The target was the Peptidase M15A C-terminal domain-containing protein of Candidatus Zymogenus saltonus.

Target sequence: MGNMTEDDWKRVKYFTSNEGWGDPFRMDRELIFLMDTLRGLFHHPFVIHCGYQRRPEKPKSQHNFGRAADFHIEGISFRDAVDLMLAFIGPPPRGLGAADNIGLGIYPHWNNPGFHLDTRGERARWGAVNENGRQIYVSFAAAYDKIGG

Starting minibinder: MLSYEEKQEKFKEEYLDDFKHYVKAFLESEDFSESTKKELKDLYIKIKNGGLDKAEFIRFAKLVEKMADYVGDDDILNKIYNLLSLSSSSSLN

Backbone model:
Amino acid sequence: MGNMTEDDWKRVKYFTSNEGWGDPFRMDRELIFLMDTLRGLFHHPFVIHCGYQRRPEKPKSQHNFGRAADFHIEGISFRDAVDLMLAFIGPPPRGLGAADNIGLGIYPHWNNPGFHLDTRGERARWGAVNENGRQIYVSFAAAYDKIGG
Amino acid sequence: MLSYEEKQEKFKEEYLDDFKHYVKAFLESEDFSESTKKELKDLYIKIKNGGLDKAEFIRFAKLVEKMADYVGDDDILNKIYNLLSLSSSSSLN
């Protein structure tokens, strides 16, 4: 794969390069087209919080490599968004069969509850919740249980 | 550069309580083998109740690296990873 080009951005249906990607030309092509496909399946707007971002204190962050985006989905509940995301990354025919190649984190306690999605090439699932004013890393299941609460 | 004993003591002083919730989250994960989970649990208990020898510390540091790779974006876990790193990152460049 590789980084997005101007011609690649012209082929994206539901996003433009001027959204919250940071540097849209350092974004991973696989991620952007995955998100474009997912956006079409959802039929709800994705609001991009960040994409490419240098994070020297977090050398393992996929955001350093443009392979990750943080975002939320408008017009549906966060619980429905998570349920649909799992279905759409999951097995055909409903899903894309992508689940084993992507990292997915859920964040029910952001101001706009949302996702981290990345194309790391292997499966990872996690979440984080607020406890006493601190964001605490938890399992995906534990974060899912905190949706709405 | 801190010795492995000094890194271990600093980890215990500053991060041991925070590390508990990472252990819990990773033991609940579907993405790690039962043998990896057992090793993490055993090493965590040992460092908590006493200390690790050098070989055990190296294994612990590698597990923390795997955990930091897995999440990527967690502040505390990256601080722990950076503390425990044995390759001191004197790569100058």

All structures and binding effects described here are a prediction model's presumably sensible estimates, and none was measured.

The first variant combined p.Asp18Glu, p.Ala68Gly, p.Tyr70Leu and p.Gly72Arg, substitutions predicted to reduce affinity greatly. In the starting design, Asp18 of helix 1 formed a salt bridge with target Arg134. Tyr70 of helix 3 lay against target Ala124 and hydrogen-bonded to the target's Arg125 backbone, while binder Ala68 and Gly72 only grazed the region around target Lys60. The variant could not be placed reliably, so its new contacts were unknown, and the starting design remained the current lead.

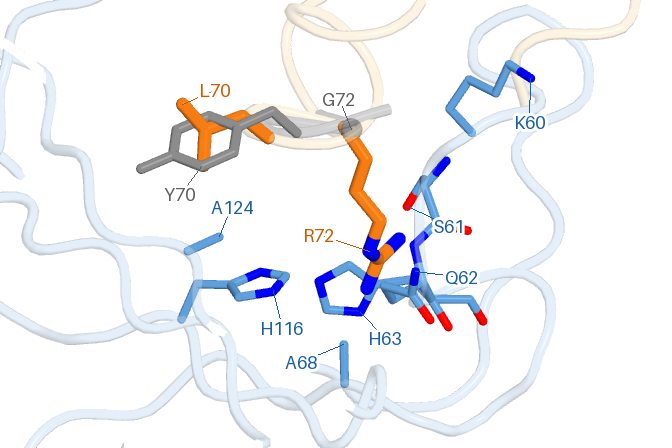
The edits p.Tyr70Leu and p.Gly72Arg, overlaid on the earlier pose near target Lys60, Ser61 and Ala124, with old side chains gray, new ones orange and target residues blue. In every panel, a dashed line is a polar contact in that particular model; the description keeps to bonds found in a majority of the models.

What p.Asp69Gln, p.Tyr70Lys, p.Asp73Thr and p.Asn78Trp did, basically, was cut predicted binding sharply. Binder Asp69 had paired with target Lys60, and Asn78 had rested against target Lys58. From the loop after helix 3, Asp73 had formed a salt bridge with target Arg55 and hydrogen bonds with target Ser61 and His116. No dependable pose emerged, but trading acids for neutral residues and adding a lysine probably suited this basic surface poorly.

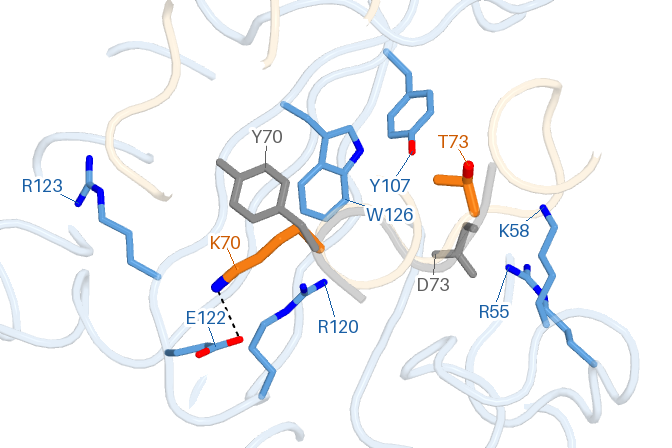
The edits p.Tyr70Lys and p.Asp73Thr, with target Arg55, Lys58, Arg120 and Arg123.

Edited by p.Tyr70Leu and p.Asp73His, the binder was expected to bind much less strongly. Leu70 kept a main-chain hydrogen bond to target Arg120 but lost the tyrosine's contacts with target Ala124 and Arg125. His73 lay against target Tyr107, His116 and Trp126, yet gave up the links to target Arg55 and Ser61. Added ring contacts apparently could not make up for the lost interactions.

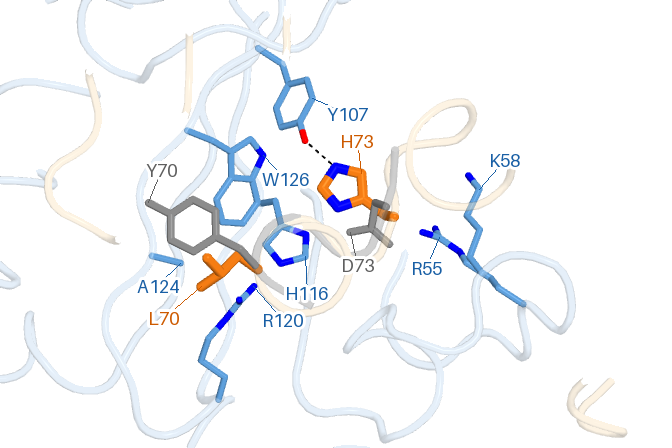
The edits p.Asp73His and p.Tyr70Leu, with target Arg55, Tyr107, His116, Ala124 and Trp126.

The p.Asp31Ser and p.Glu65Met substitutions lowered computed affinity by a large margin. The binder's loop residue Asp31 had paired with target Arg123 and hydrogen-bonded to the target's Arg125 backbone, whereas serine only bonded to the Arg123 backbone. In helix 3, Glu65 had paired with target Lys60, but methionine found no lasting partner. Both edits removed a salt bridge, the likely cost, although their shares could not be separated.

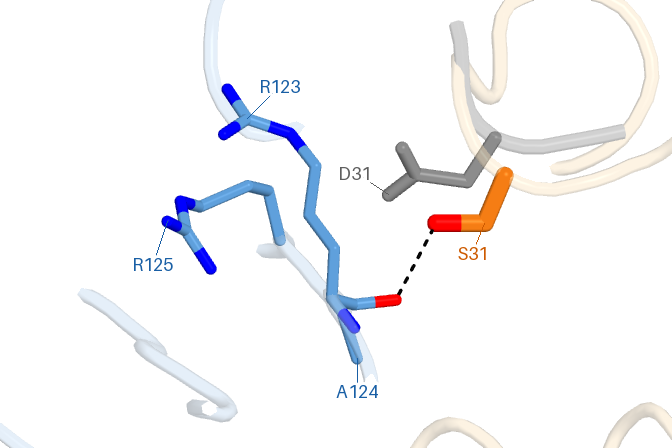
The edit p.Asp31Ser, with target Arg123, Ala124 and Arg125.

The effect of p.Val71Thr and p.Gly72Leu was to reduce predicted binding. Binder Val71 had nestled against target Trp126 and Tyr137, and the more polar threonine touched only the tyrosine. Leu72 gained contact with target Lys60, Gln62 and Arg120, but neighboring Asp73 lost its hydrogen bond to target His116. This loop seemed to need a nonpolar group at 71, and bulk at 72 may have disturbed it.

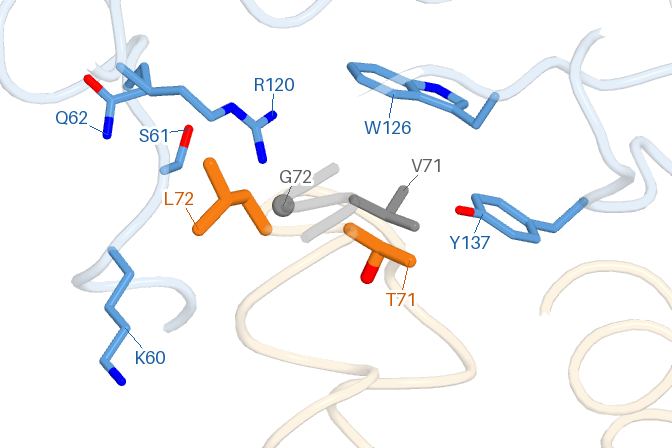
The edits p.Gly72Leu and p.Val71Thr, with target Lys60, Gln62, Arg120, Trp126 and Tyr137.

With p.Asp18Ser, p.Glu28Met, p.Tyr70Phe and p.Asn78Val, the binder was predicted to hold the target far less tightly. Its position was too uncertain to assign contacts. The edits removed the acid facing target Arg134, the helix 1 glutamate that hydrogen-bonded to target Ser139, and the hydroxyl of binder Tyr70. Losing so many polar groups was a plausible cause.

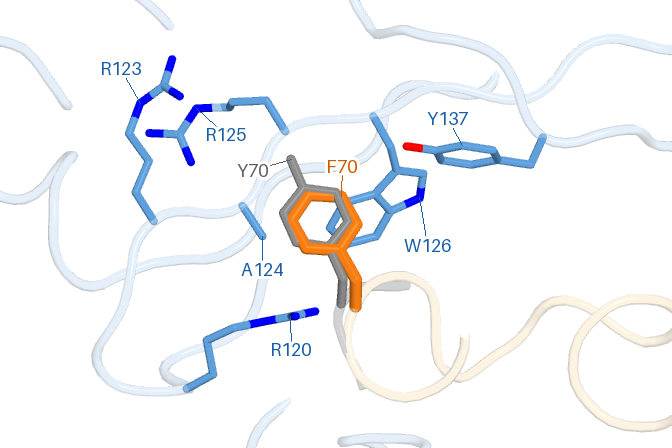
The edit p.Tyr70Phe, with target Arg120, Ala124 and Arg125.

Together, p.His21Arg, p.Asp31Gly, p.Asp73Ala and p.Asp74Glu greatly reduced modelled affinity. Binder His21 had leaned on target Ile136, and Asp74 had only brushed target Tyr137. No trustworthy pose was found. Glycine and alanine could not supply the salt bridges to target Arg123 and Arg55, which probably contributed.

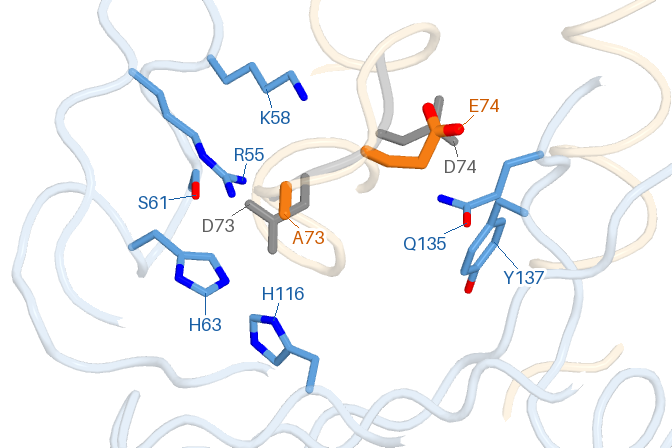
The edits p.Asp73Ala and p.Asp74Glu, with target Arg55, Ser61, His116 and Tyr137.

What p.Tyr70His and p.Asp74Ser did was boost predicted binding. Binder His70 kept the contact with target Ala124 and the main-chain bond to target Arg120, though not the bond to target Arg125. Ser74 settled against target Tyr137, perhaps because a small, uncharged side chain fitted better beside that ring. Elsewhere, binder Gly72 gained a backbone hydrogen bond with target Ser61, while Asp75 lost its salt bridge with target Lys58. Neither edit could be credited alone, and both were carried forward in the new current lead.

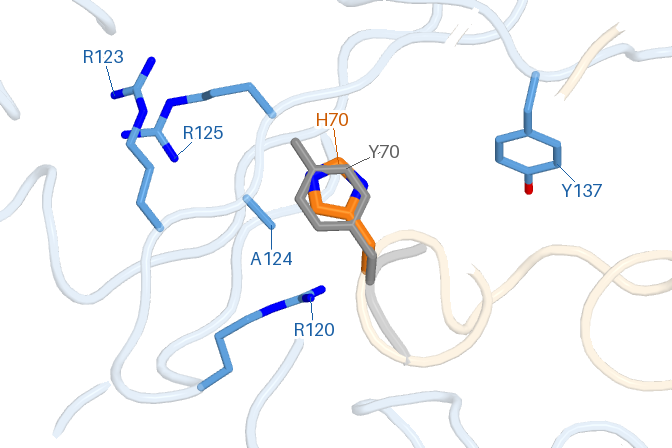
The edit p.Tyr70His, with target Arg120, Ala124 and Arg125.

When the current lead received p.Tyr22Glu and p.Asp73Asn, it was expected to bind far less strongly. Tyr22 of helix 1 had lain against target Tyr137, and glutamate replaced that ring with a charge. Asparagine kept the shape of binder Asp73 without its negative charge. This could have eased repulsion from the target's nearby Asp70, but it also ruled out the salt bridge with target Arg55. The variant had no reliable pose to confirm either effect.

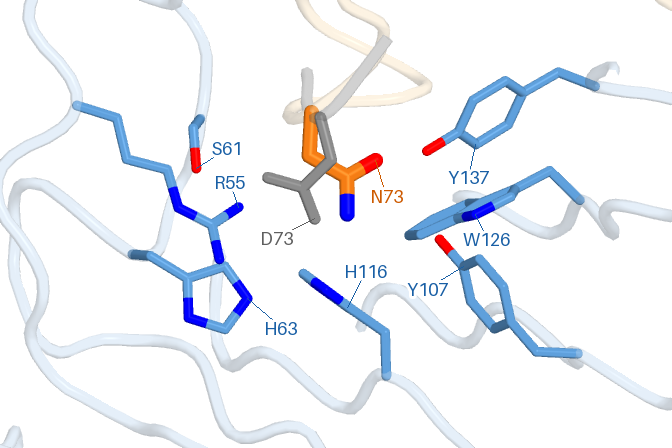
The edit p.Asp73Asn, overlaid on the earlier pose, with target Arg55, Ser61 and His116.

The p.Glu65Gly and p.Asp73Glu substitutions reduced predicted affinity. Binder Glu73 retained the links to target Arg55 and Ser61 and reached target Gln62 and Tyr137, although it now touched target His116 without a hydrogen bond. Gly65 abandoned target Lys60 and may also have loosened helix 3. The loss was milder than with the uncharged replacements tried at 73, suggesting that charge mattered there, though the accompanying edits differed.

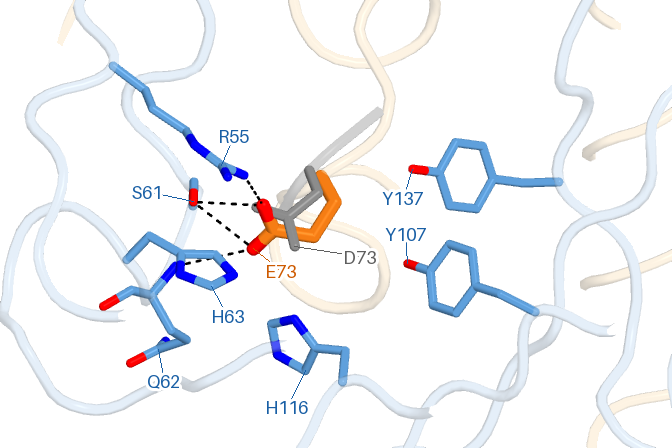
The edit p.Asp73Glu, with target Arg55, Ser61, Gln62, His116 and Tyr137.

In essence, p.Glu28Gln and p.Asp75Asn cut computed binding steeply. Binder Gln28 still hydrogen-bonded to target Ser139, and Asn75 of helix 4 still touched target Lys58. Binder Glu65 no longer lay closely against target Lys60, but the contacts hardly explained so large a drop. Turning acids into amides may have weakened longer-range attraction to the basic surface.

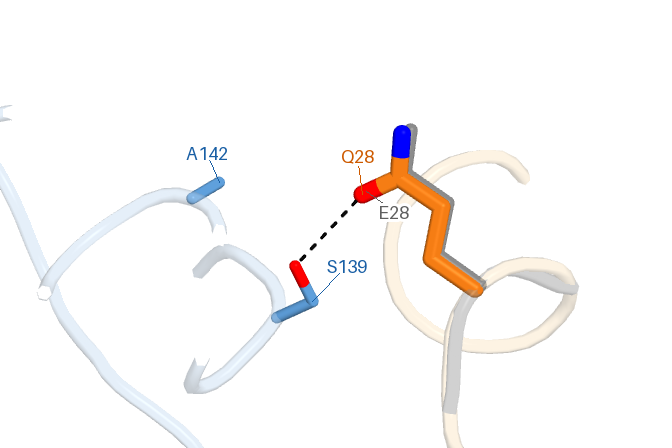
The edit p.Glu28Gln, with target Ser139 and Ala142.

Given p.Glu65Lys and p.Asp73Pro, the binder was predicted to bind much more weakly. Lysine put a positive charge where an acid had paired with target Lys60. Proline lacked both the carboxylate that met target Arg55 and a backbone NH, and would have constrained the loop. These explanations remained inferences, since the variant could not be positioned with confidence.

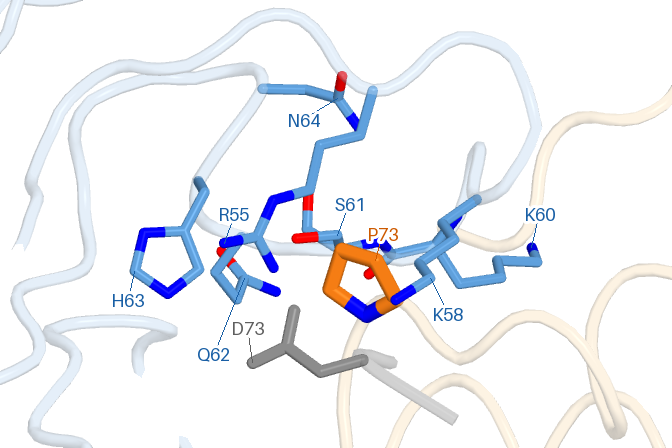
The edit p.Asp73Pro, overlaid on the earlier pose, with target Arg55, Lys58 and Ser61.

The p.Asp31Ser and p.Asp73Asn substitutions strongly diminished predicted affinity. Both new side chains could still form hydrogen bonds, but neither could replace the charge pairing with target Arg123 or Arg55. The pose was again uncertain, consistent with these acids serving as anchors.

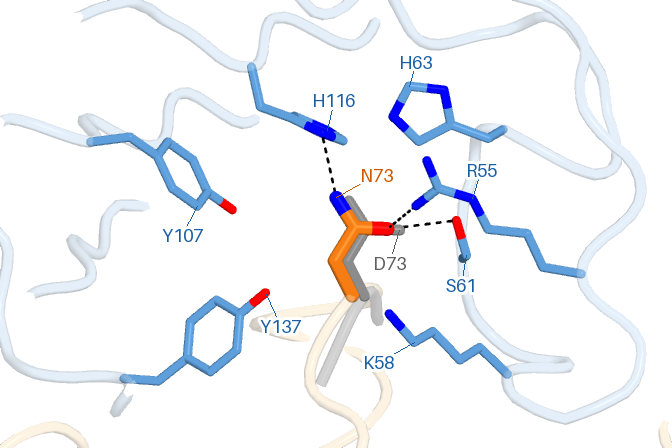
The edit p.Asp73Asn, with target Arg55, Ser61 and His116.

What p.Tyr22Phe, p.Ala55Glu, p.Val71Phe and p.Asn78Ser did, taken together, was raise predicted binding. Binder Phe22 kept the contact with target Tyr137 without needing a hydroxyl. Phe71 met target Trp126 and Tyr137 as valine had, presumably offering those rings more nonpolar surface. Ser78 retained target Lys58 but let go of Pro59 and Lys60. Binder position 55 made no steady contact before or after, although its new charge may have helped from a distance.

Binder His70 and Asn82 also gained hydrogen bonds to the backbones of target Arg125 and Glu57, respectively, while the main-chain bonds from His70 to target Arg120 and from Gly72 to target Ser61 disappeared. The gain could not be assigned to any single edit, and all four were retained in the new current lead.

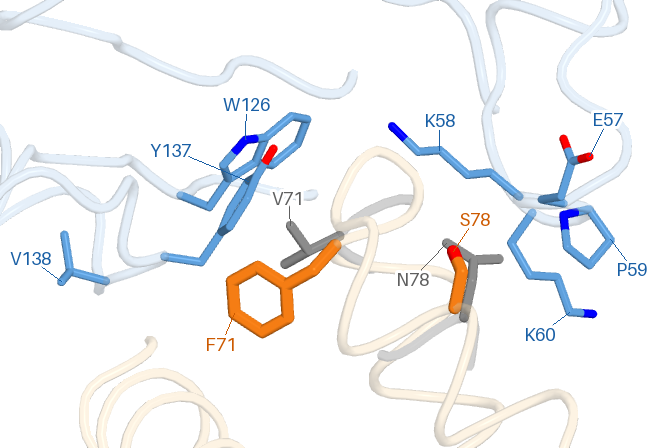
The edits p.Asn78Ser and p.Val71Phe, with target Lys58, Pro59, Lys60, Trp126 and Tyr137.

Edited by p.Ala25Met, p.Glu28Asp, p.Asp75Met and p.Asn82Ser, the current lead was expected to bind far less strongly. Binder Met25 added target Tyr137 to alanine's contact with Val138, and Met75 lay along target Glu57 and Lys58. However, the shorter Asp28 and Ser82 lost their hydrogen bonds to target Ser139 and Glu57. Binder Phe71 also parted from target Tyr137, and His70 from target Arg125. The added bulk may have displaced better interactions.

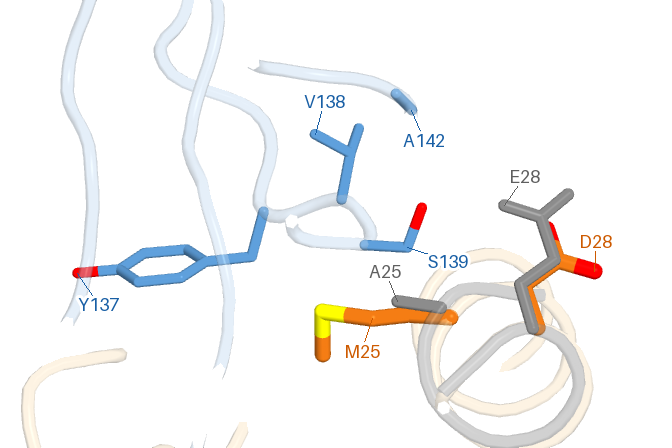
The edits p.Ala25Met and p.Glu28Asp, with target Tyr137, Val138 and Ser139.

The best design overall carried p.Tyr22Phe, p.Ala55Glu, p.Tyr70His, p.Val71Phe, p.Asp74Ser and p.Asn78Ser. It was predicted to bind far better than the starting design, with a confidently modelled interface.

Final sequence: MLSYEEKQEKFKEEYLDDFKHFVKAFLESEDFSESTKKELKDLYIKIKNGGLDKEEFIRFAKLVEKMADHFGDSDILSKIYNLLSLSSSSSLN

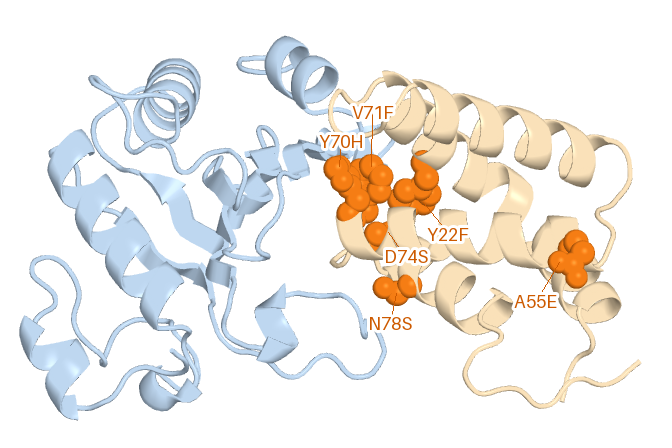
The final complex, with the target pale blue, the binder pale orange and side chains that differ from the start shown as orange spheres.

The predictions favored a binder that met this target's basic residues with acids: Asp73 for target Arg55, Asp31 for target Arg123, Glu65 and Asp69 for target Lys60, and Asp18 for target Arg134. They also favored phenylalanine at binder positions 22 and 71 beside target Tyr137, with Phe71 reaching target Trp126 as well, and small residues at 25, 72, 74 and 78. Binder His70, Glu28 and Asn82 supplied hydrogen bonds to target Arg125, Ser139 and Glu57, and Tyr81 covered target Pro59 and Lys60.

The changes to avoid, according to the predictions, were neutralizing or reversing the anchoring acids, removing the acid at binder position 28 or 75, making 71 polar, and adding bulk at the expense of hydrogen bonds. Because every variant combined edits, these preferences were better supported as a pattern than at any single position.